The binder covers a surface of a bacterial pyridoxal phosphate homeostasis protein made up of a helix, the loop leading into it and parts of neighboring helices and loops. It is a minibinder of 89 residues that meets this surface with three helices. All structures and binding effects described here are computed, and none has been measured.

Target sequence: MTQSHSSPRDARDTILSRMDQAAKAAGRPAGDITLVAVSKKQPDARVEAVLATGQRVFGENRVQEAQARWAGRRADHDGLELRLIGPLQSNKAQDAVELFDVIETLDREKLAKALVKAMDATGRRPRLYVQVNTGEEEQKAGLAPAETANFVARMREAYGLEIEGLMCIPPVEEPASLHFALLAKLAAECGLAKLSMGMSADYETAIKLGATSVRVGSALFGPRPDPA

Starting binder sequence: MRREEFREMDEIFERIERNVPRLTPEELDRALERFFRRYAPELRRRFAGLDERERERRVRERIERIRKLIELIFPKPFEEFLEERERRR

A model of the two together, with the target as the first chain:
């Protein structure tokens, strides 16, 4: 069923078309870039509307919010893929490993230890991205760029963790293209092909610079309701 | 809007990134000058609430950080361009 041009289906189709166009402009195959629907703090009705379009990959910032939304829904939606795209406290690692298919925010050895313990305890092994603080912003999550290759190697060698790719969230005060290019360079140095980068404002630029998944919230769901 | 202003700088950088292997040192230098010529006024606008001395300090600091970021992105070809230019002085 189709609604107005601002319907969830129309929004999703527009985003997918722009992703395809950016990929083609960069000489990349269409269709191999994952749209991650960022559902954090969205009303459940909007999330259900986006599910109804066929969207199956969703991103959440917080483990407890994701548990409340998704734990009872997984059986209803074949192919659902949940990604943790926000900071993960080490003491929530087991809850995250139980719920998420992908964790995009590995950035320190203490968390790696907690994830290994959780994987051993649960038998689940989510796919992992290492988060890089490409802006080197103090008080922000992610590894320094200079330390990224050594950290990825250590995850493999010391912890037996497979790393699927790298993730970044560029500083709002800098052109995002610089950070996307840096992340791609670091991934190549690590032998990694997957790049989680690009959000509602800049996913086309991210795709032109090698993104393999983009994280889109408001452009897909509409503006969040004002807090009451 | 912040996004629209960065879009222009992102477009400049995309062209640089795409073409670095084919750029002469002078062409690269000119492209980077164009990038910073657009970025510096944006930084001044964002720091407009500061007095002029502090604003200019913050602008210089940010530009230097971005130069280091660009060097991380293009370490070998960019270093070769810079070394070649220094040798020709």
């Amino acid at each position: 069923m189709t609604q107005s041009h601002s319907s969830p289906r129309d929004a999703r189709d527009t985003i997918l078309s722009r992703m395809d166009q950016a990929a083609k402009a960069a000489g990349r195959p269409a269709g191999d870039i994952t749209l991650v629907a960022v559902s954090k703090k969205q009303p459940d009705a909007r999330v259900e509307a986006v599910l109804a379009t066929g969207q199956r990959v969703f991103g959440e910032n917080r483990v407890q919010e994701a548990q409340a939304r998704w734990a009872g829904r997984r059986a209803d939606h074949d192919g659902l893929e949940l990604r943790l795209i926000g900071p993960l406290q080490s003491n929530k690692a087991q809850d995250a490993v139980e719920l998420f298919d992908v964790i995009e925010t590995l950035d320190r050895e203490k968390l790696a230890k907690a994830l290994v313990k959780a994987m051993d305890a649960t038998g689940r092994r989510p796919r992992l991205y290492v988060q890089v603080n490409t802006g080197e912003e103090e008080q922000k999550a992610g590894l320094a760029p200079a330390e990224t290759a050594n950290f990825v190697a250590r995850m493999r060698e010391a912890y037996g963790l497979e790393i699927e790719g790298l993730m970044c969230i560029p500083p709002v005060e800098e052109p995002a293209s610089l950070h996307f290019a840096l992340l791609a360079k670091l991934a190549a140095e690590c032998g990694l092909a997957k790049l989680s980068m690009g959000m509602s404002a800049d996913y086309e630029t991210a795709i032109k610079l090698g993104a393999t998944s983009v994280r889109v919230g408001s452009a897909l769901f509409g503006p969040r309701p004002d807090p009451a | 809007m912040r996004r629209e202003e960065f879009r222009e700088m992102d477009e400049i950088f995309e062209r640089i990134e795409r073409n670095v292997p084919r750029l002469t040192p002078e062409e690269l230098d000119r492209a980077l000058e164009r990038f910073f010529r657009r970025y510096a006024p944006e930084l001044r606008r964002r720091f407009a609430g500061l007095d002029e001395r502090e604003r200019e300090r913050r602008v210089r600091e940010r530009i230097e950080r971005i130069r280091k970021l660009i060097e991380l992105i293009f370490p070998k070809p960019f270093e070769e361009f810079l070394e070649e230019r220094e040798r020709r002085r």

On the target, the loop presents Glu173, Glu174 and Pro175, and the helix continues with Ser177, Leu178, Ala181 and Leu182. Thr205 and Leu209 lie on one flank and Gly135 on the other. Each design carries two binder mutations and is compared with the working design, the best so far, which is initially the starting sequence.

The first design, D10E with L72D, is strongly disfavored by the calculation. In the binder's first helix, Asp10 hydrogen-bonds to target Ser177 and the backbone of Ala176 and Ser177. The longer glutamate keeps only the bond to Ala176. In the third helix, Asp72 gives up leucine's contact with target Leu182 for a backbone hydrogen bond to Lys185. Either change could be responsible.

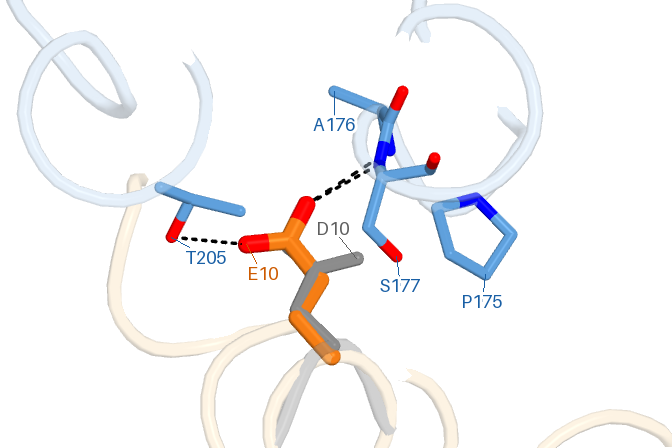
D10E beside target Pro175, Ala176, Ser177 and Thr205, with the old side chain gray, the new one orange and target residues blue. Throughout, dashed lines are the polar contacts of just the one model drawn; only those that persist from model to model count as bonds in the text.

Combining F35K and I70K is also heavily disfavored, and no reliable binding arrangement emerges. Binder Phe35, in the second helix, and Ile70, in the third, both rest against target Leu178, with Phe35 also reaching Pro175. Lysines would bring charge into this nonpolar patch and may disturb the binder's own core.

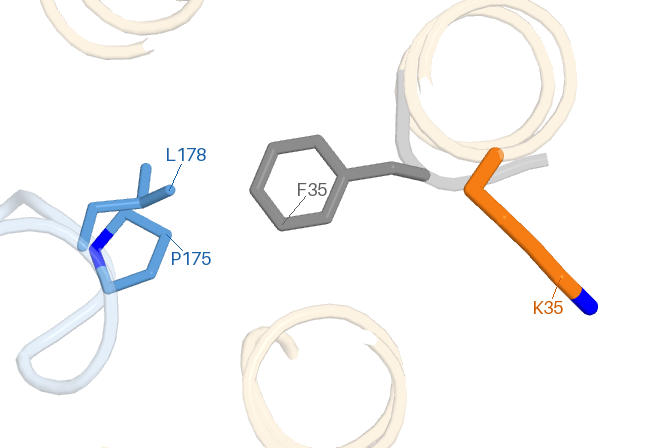
F35K with target Pro175 and Leu178.

For F13Y with L69E, the calculation is again strongly unfavorable and cannot place the binder with confidence. Binder Phe13 normally covers target Ser177, Leu178 and Ala181, while Leu69 meets Leu178, His179 and Leu182. Burying a hydroxyl or, especially, a carboxylate there is probably costly.

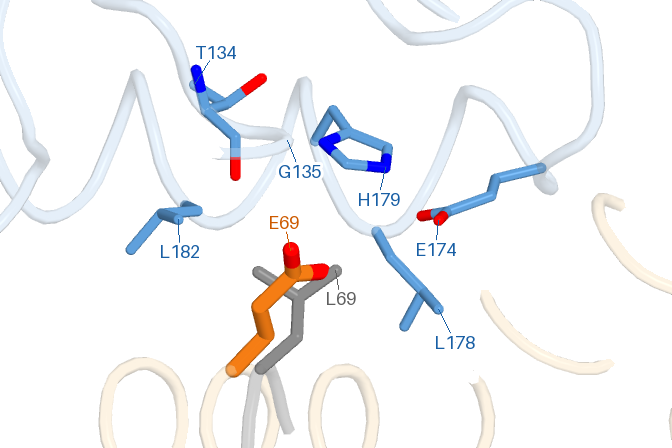
L69E near target Glu174, Leu178, His179 and Leu182.

F6W together with F13M is disfavored. Binder Trp6 lies along target Glu173, Glu174 and Pro175 just as phenylalanine did, whereas Met13 falls short of Ala181. Binder Asp10 also loses its bonds to the target backbone, suggesting that the first helix sits less well.

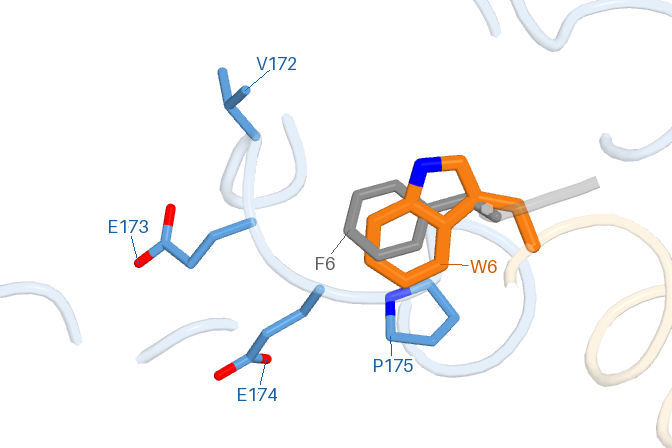
F6W against the target loop from Val172 to Pro175.

The design carrying L72Y and I73M is disfavored by a wide margin. Binder Tyr72 extends from target Leu182 to Lys185 and Leu186 and hydrogen-bonds to Glu189, and Met73 retains isoleucine's partners, Leu178, Ala181 and Leu182. Binder Asp10 loses contact with target Pro175, Ala176 and Thr205, but the contacts do not readily explain so large a decline.

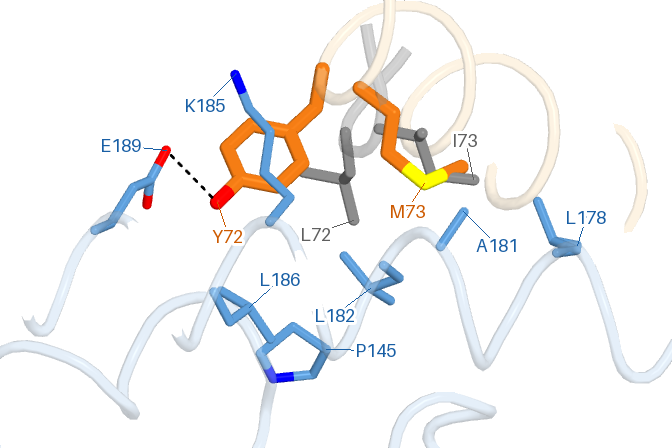
L72Y and I73M with target Leu178, Ala181, Leu182, Lys185 and Glu189.

With L72I and I73H at the same positions, the design is strongly disfavored. Binder Ile72 only grazes target Leu182 and Lys185. His73 hydrogen-bonds to the backbone of target Leu178 and Leu182, but loses the nonpolar contact with Leu178. A polar ring may be a poor fit among these hydrophobic side chains.

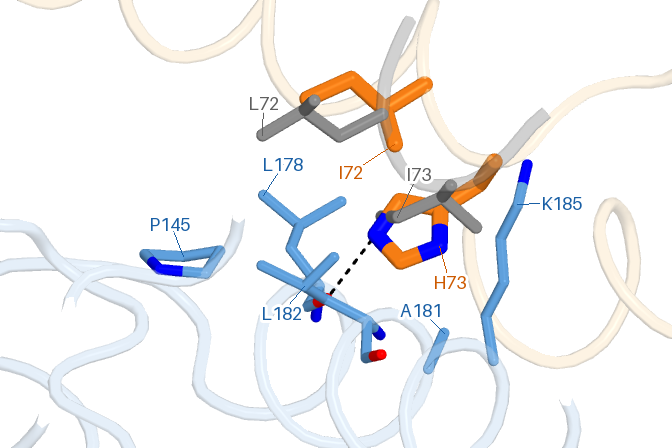
L72I and I73H with target Leu178, Ala181, Leu182 and Lys185.

E14I paired with L72K is favored by the calculation and becomes the working design. In the binder's first helix, Ile14 trades glutamate's hydrogen bond to target Thr205 for contact with Lys208 and Leu209, a plausible match for an aliphatic side chain. Binder Lys72 leaves target Leu182 and forms a salt bridge with Glu136. The gain cannot be assigned to either mutation alone.

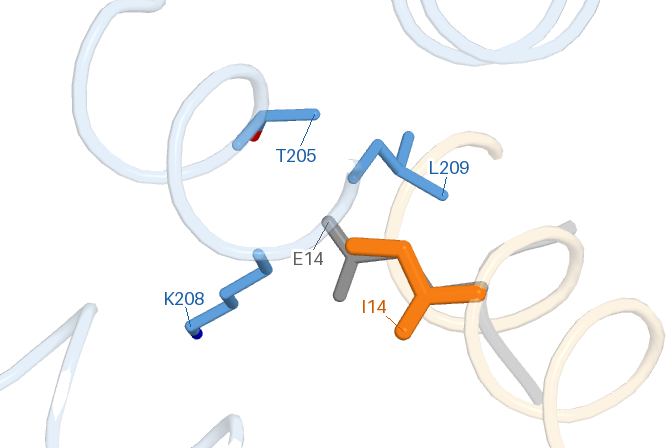
E14I beside target Thr205, Lys208 and Leu209.

Adding R18N and I73V yields a disfavored design. Binder Arg18, in the first helix, only brushed target Ala25, and asparagine makes no lasting contact. The smaller Val73 keeps target Ala181 and Leu182 but no longer reaches Leu178. Binder Arg2 and Arg62 also lose close contact with target Val172 and Glu174, respectively.

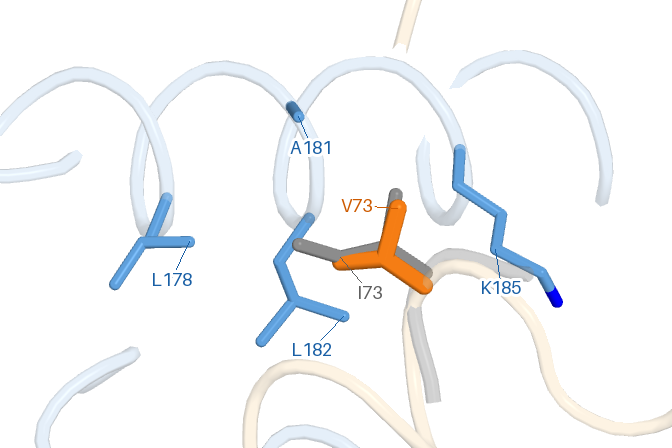
I73V with target Leu178, Ala181, Leu182 and Lys185.

The calculation is essentially indifferent to R2S with D10N, and the working design is retained. Near the binder's N terminus, Ser2 drops arginine's contacts with target Val172. Asn10 reproduces aspartate's hydrogen bonds to target Ser177 and its contact with Thr205. Size and hydrogen bonding therefore appear to matter more than charge at position 10.

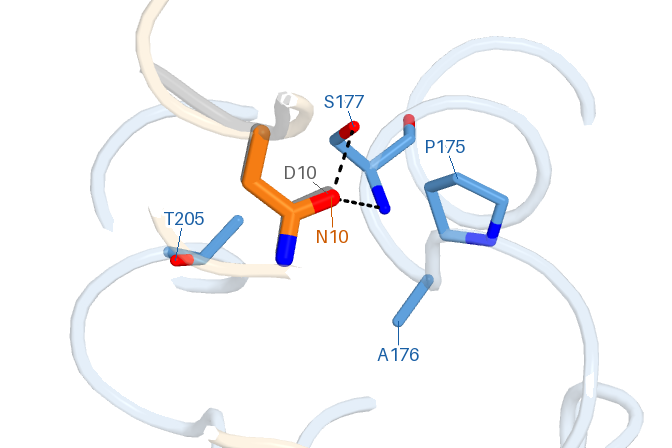
D10N with target Pro175, Ala176, Ser177 and Thr205.

I66V with I73V is neither favored nor disfavored, and is not carried forward. In the binder's third helix, Val66 preserves isoleucine's contacts with target Glu174 and Leu178, while Val73 again loses Leu178. Valine at 73 is thus tolerable here, which hints that R18N contributed to the earlier decline.

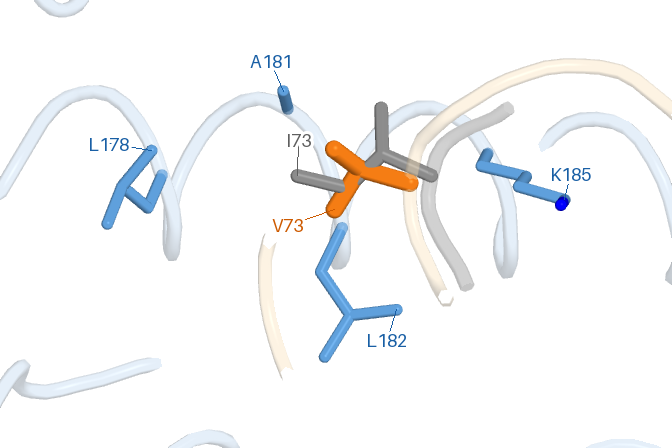
I73V alongside target Leu178, Ala181, Leu182 and Lys185.

When I66V is instead joined by P75A, the design is favored, and both mutations enter the working design. Binder Val66 still touches target Glu174 and Leu178. In the loop after the third helix, Ala75 replaces proline's contact with target Lys185 by a backbone hydrogen bond, perhaps because removing the ring frees the backbone. Elsewhere, binder Arg3 gains a salt bridge with target Asp202, and Arg18 and Arg46 bond to the backbone of target Ala25 and Val172, respectively. P75A may be the main contributor, but it is not tested alone.

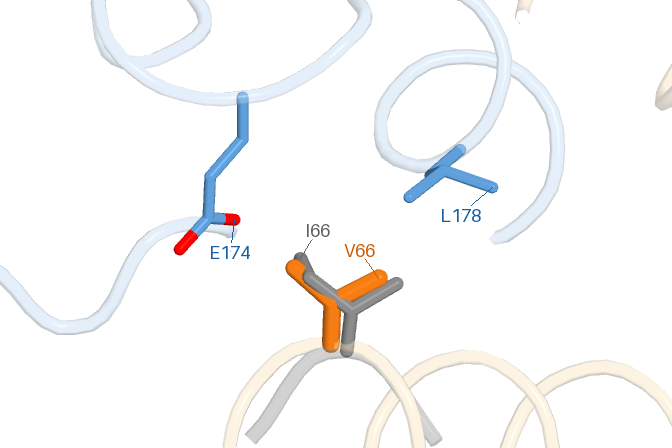
I66V with target Glu174 and Leu178.

The combination of R18D and L69M is disfavored. Binder Asp18 loses the hydrogen bond to target Ala25, and Met69 keeps Leu178 and His179 but misses Leu182, which branched leucine seems to cover better. The salt bridge from binder Arg3 to target Asp202 also disappears.

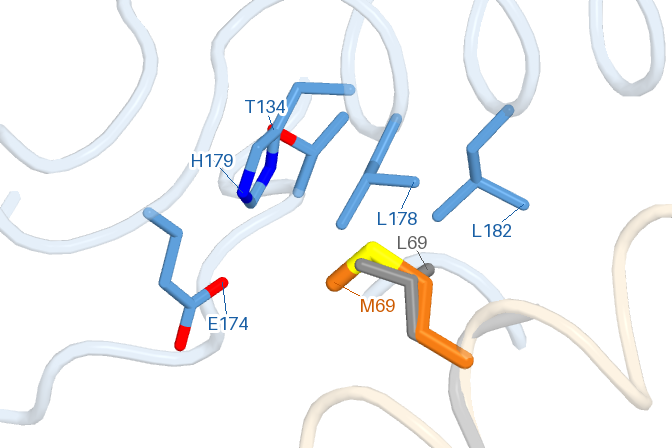
L69M near target Glu174, Leu178, His179 and Leu182.

D10R with F13L is sharply disfavored, leaving no dependable model of the complex. Arginine is probably too long for the close fit that aspartate or asparagine makes with target Ser177. Leucine simultaneously removes the aromatic ring that lies over target Leu178 and Ala181.

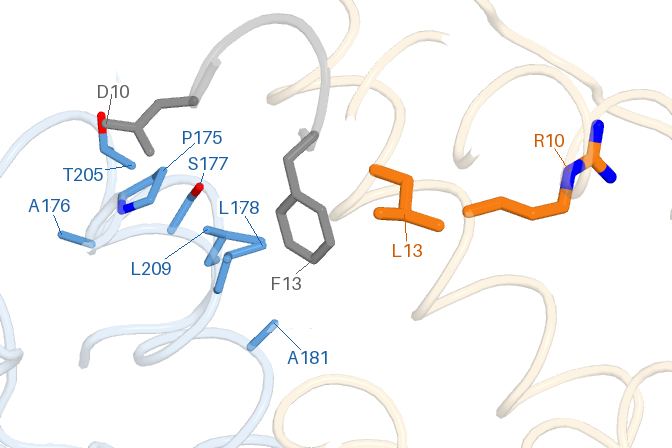
D10R and F13L, overlaid on the earlier design's pose, with target Pro175, Ser177, Leu178, Ala181 and Thr205.

Introducing R65N and K72F is disfavored by the calculation. In the binder's third helix, Arg65 forms a salt bridge with target Glu174 and a hydrogen bond to the Gly135 backbone, and the shorter Asn65 makes neither. Binder Phe72 spreads over target Leu182, Lys185, Leu186 and Glu189 but forfeits the Glu136 salt bridge. The added nonpolar contact apparently does not offset removing positive charges from this acidic flank.

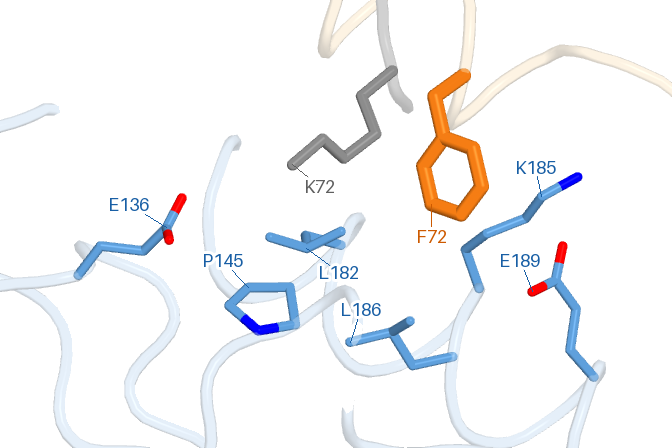
K72F with target Glu136, Leu182, Lys185, Leu186 and Glu189.

R62K alongside V66Y is strongly disfavored. In the binder's third helix, Lys62 keeps the salt bridge with target Glu174 but loses arginine's broader contact with Glu173 and Glu174. Tyr66 retains valine's partners and adds a hydrogen bond to Glu174. Its bulk may displace the binder, since binder Met9, Arg18 and Tyr39 lose contacts with target Pro175, Ala25 and Glu173, respectively.

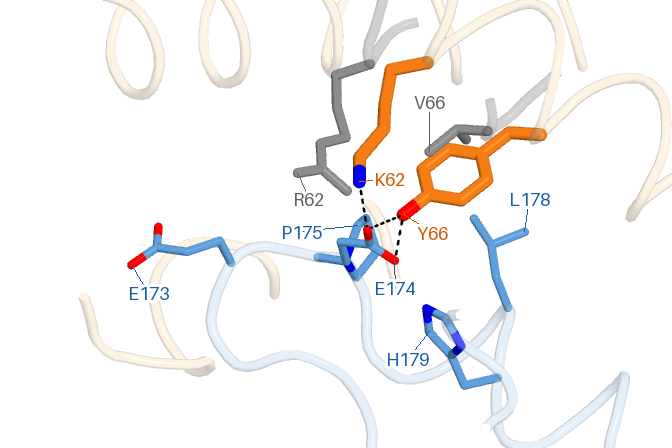
R62K and V66Y with target Glu173, Glu174, Pro175 and Leu178.

A design with F13L and R65E is disfavored. Binder Leu13 misses target Ala181, and binder Phe35 loses Pro175 and Leu178. Glu65 abandons target Gly135 and Glu174, and its charge is likely repelled by the latter. The decline is milder than for F13L with D10R, which suggests that Arg10 accounts for much of that earlier loss.

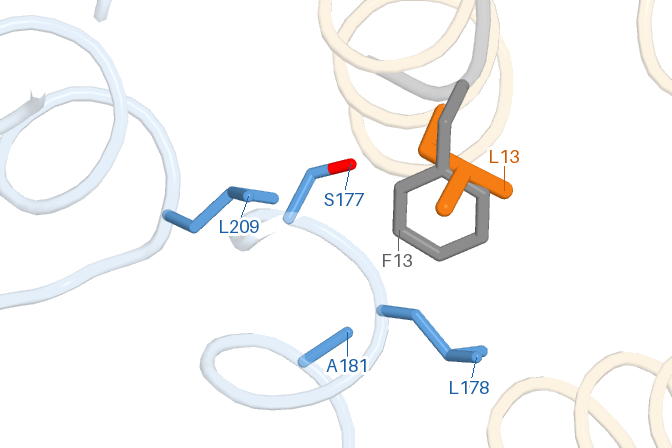
F13L with target Ser177, Leu178, Ala181 and Leu209.

The best design overall carries E14I, I66V, L72K and P75A. The calculation strongly favors it over the starting binder and predicts its interface with confidence.

Final binder sequence: MRREEFREMDEIFIRIERNVPRLTPEELDRALERFFRRYAPELRRRFAGLDERERERRVRERIERVRKLIEKIFAKPFEEFLEERERRR

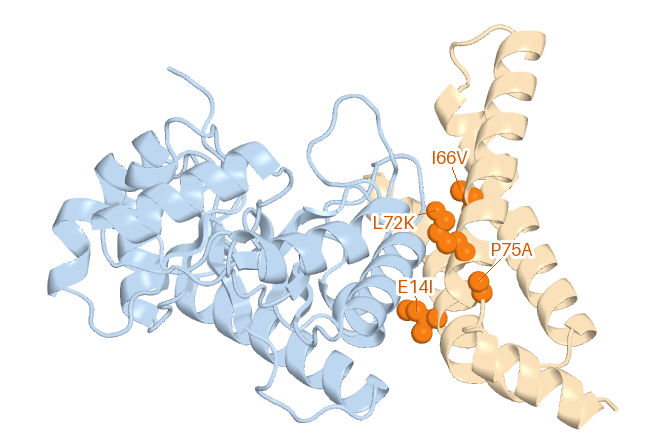
The final complex, with the target pale blue, the binder pale orange and side chains that differ from the start as orange spheres.

The predictions favor a nonpolar center over target Pro175, Leu178, Ala181 and Leu182, supplied by binder Phe6, Phe13, Phe35, Leu69, Ile70 and Ile73, with a compact aliphatic residue at 66. Position 10 suits a short hydrogen-bonding side chain, aspartate or asparagine, directed at target Ser177. Around this center, the favored design places binder Arg62 and Arg65 at target Glu174, Lys72 at Glu136, Ile14 at Leu209, Arg18 at Ala25 and Ala75 at Lys185.

Because the mutations come in pairs, individual effects remain inferences. On that basis, the predictions argue against charged or polar groups in the nonpolar center, replacement of Phe13, longer side chains at 10, bulky rings at 66 or 72, and loss of positive charge facing the target's glutamates.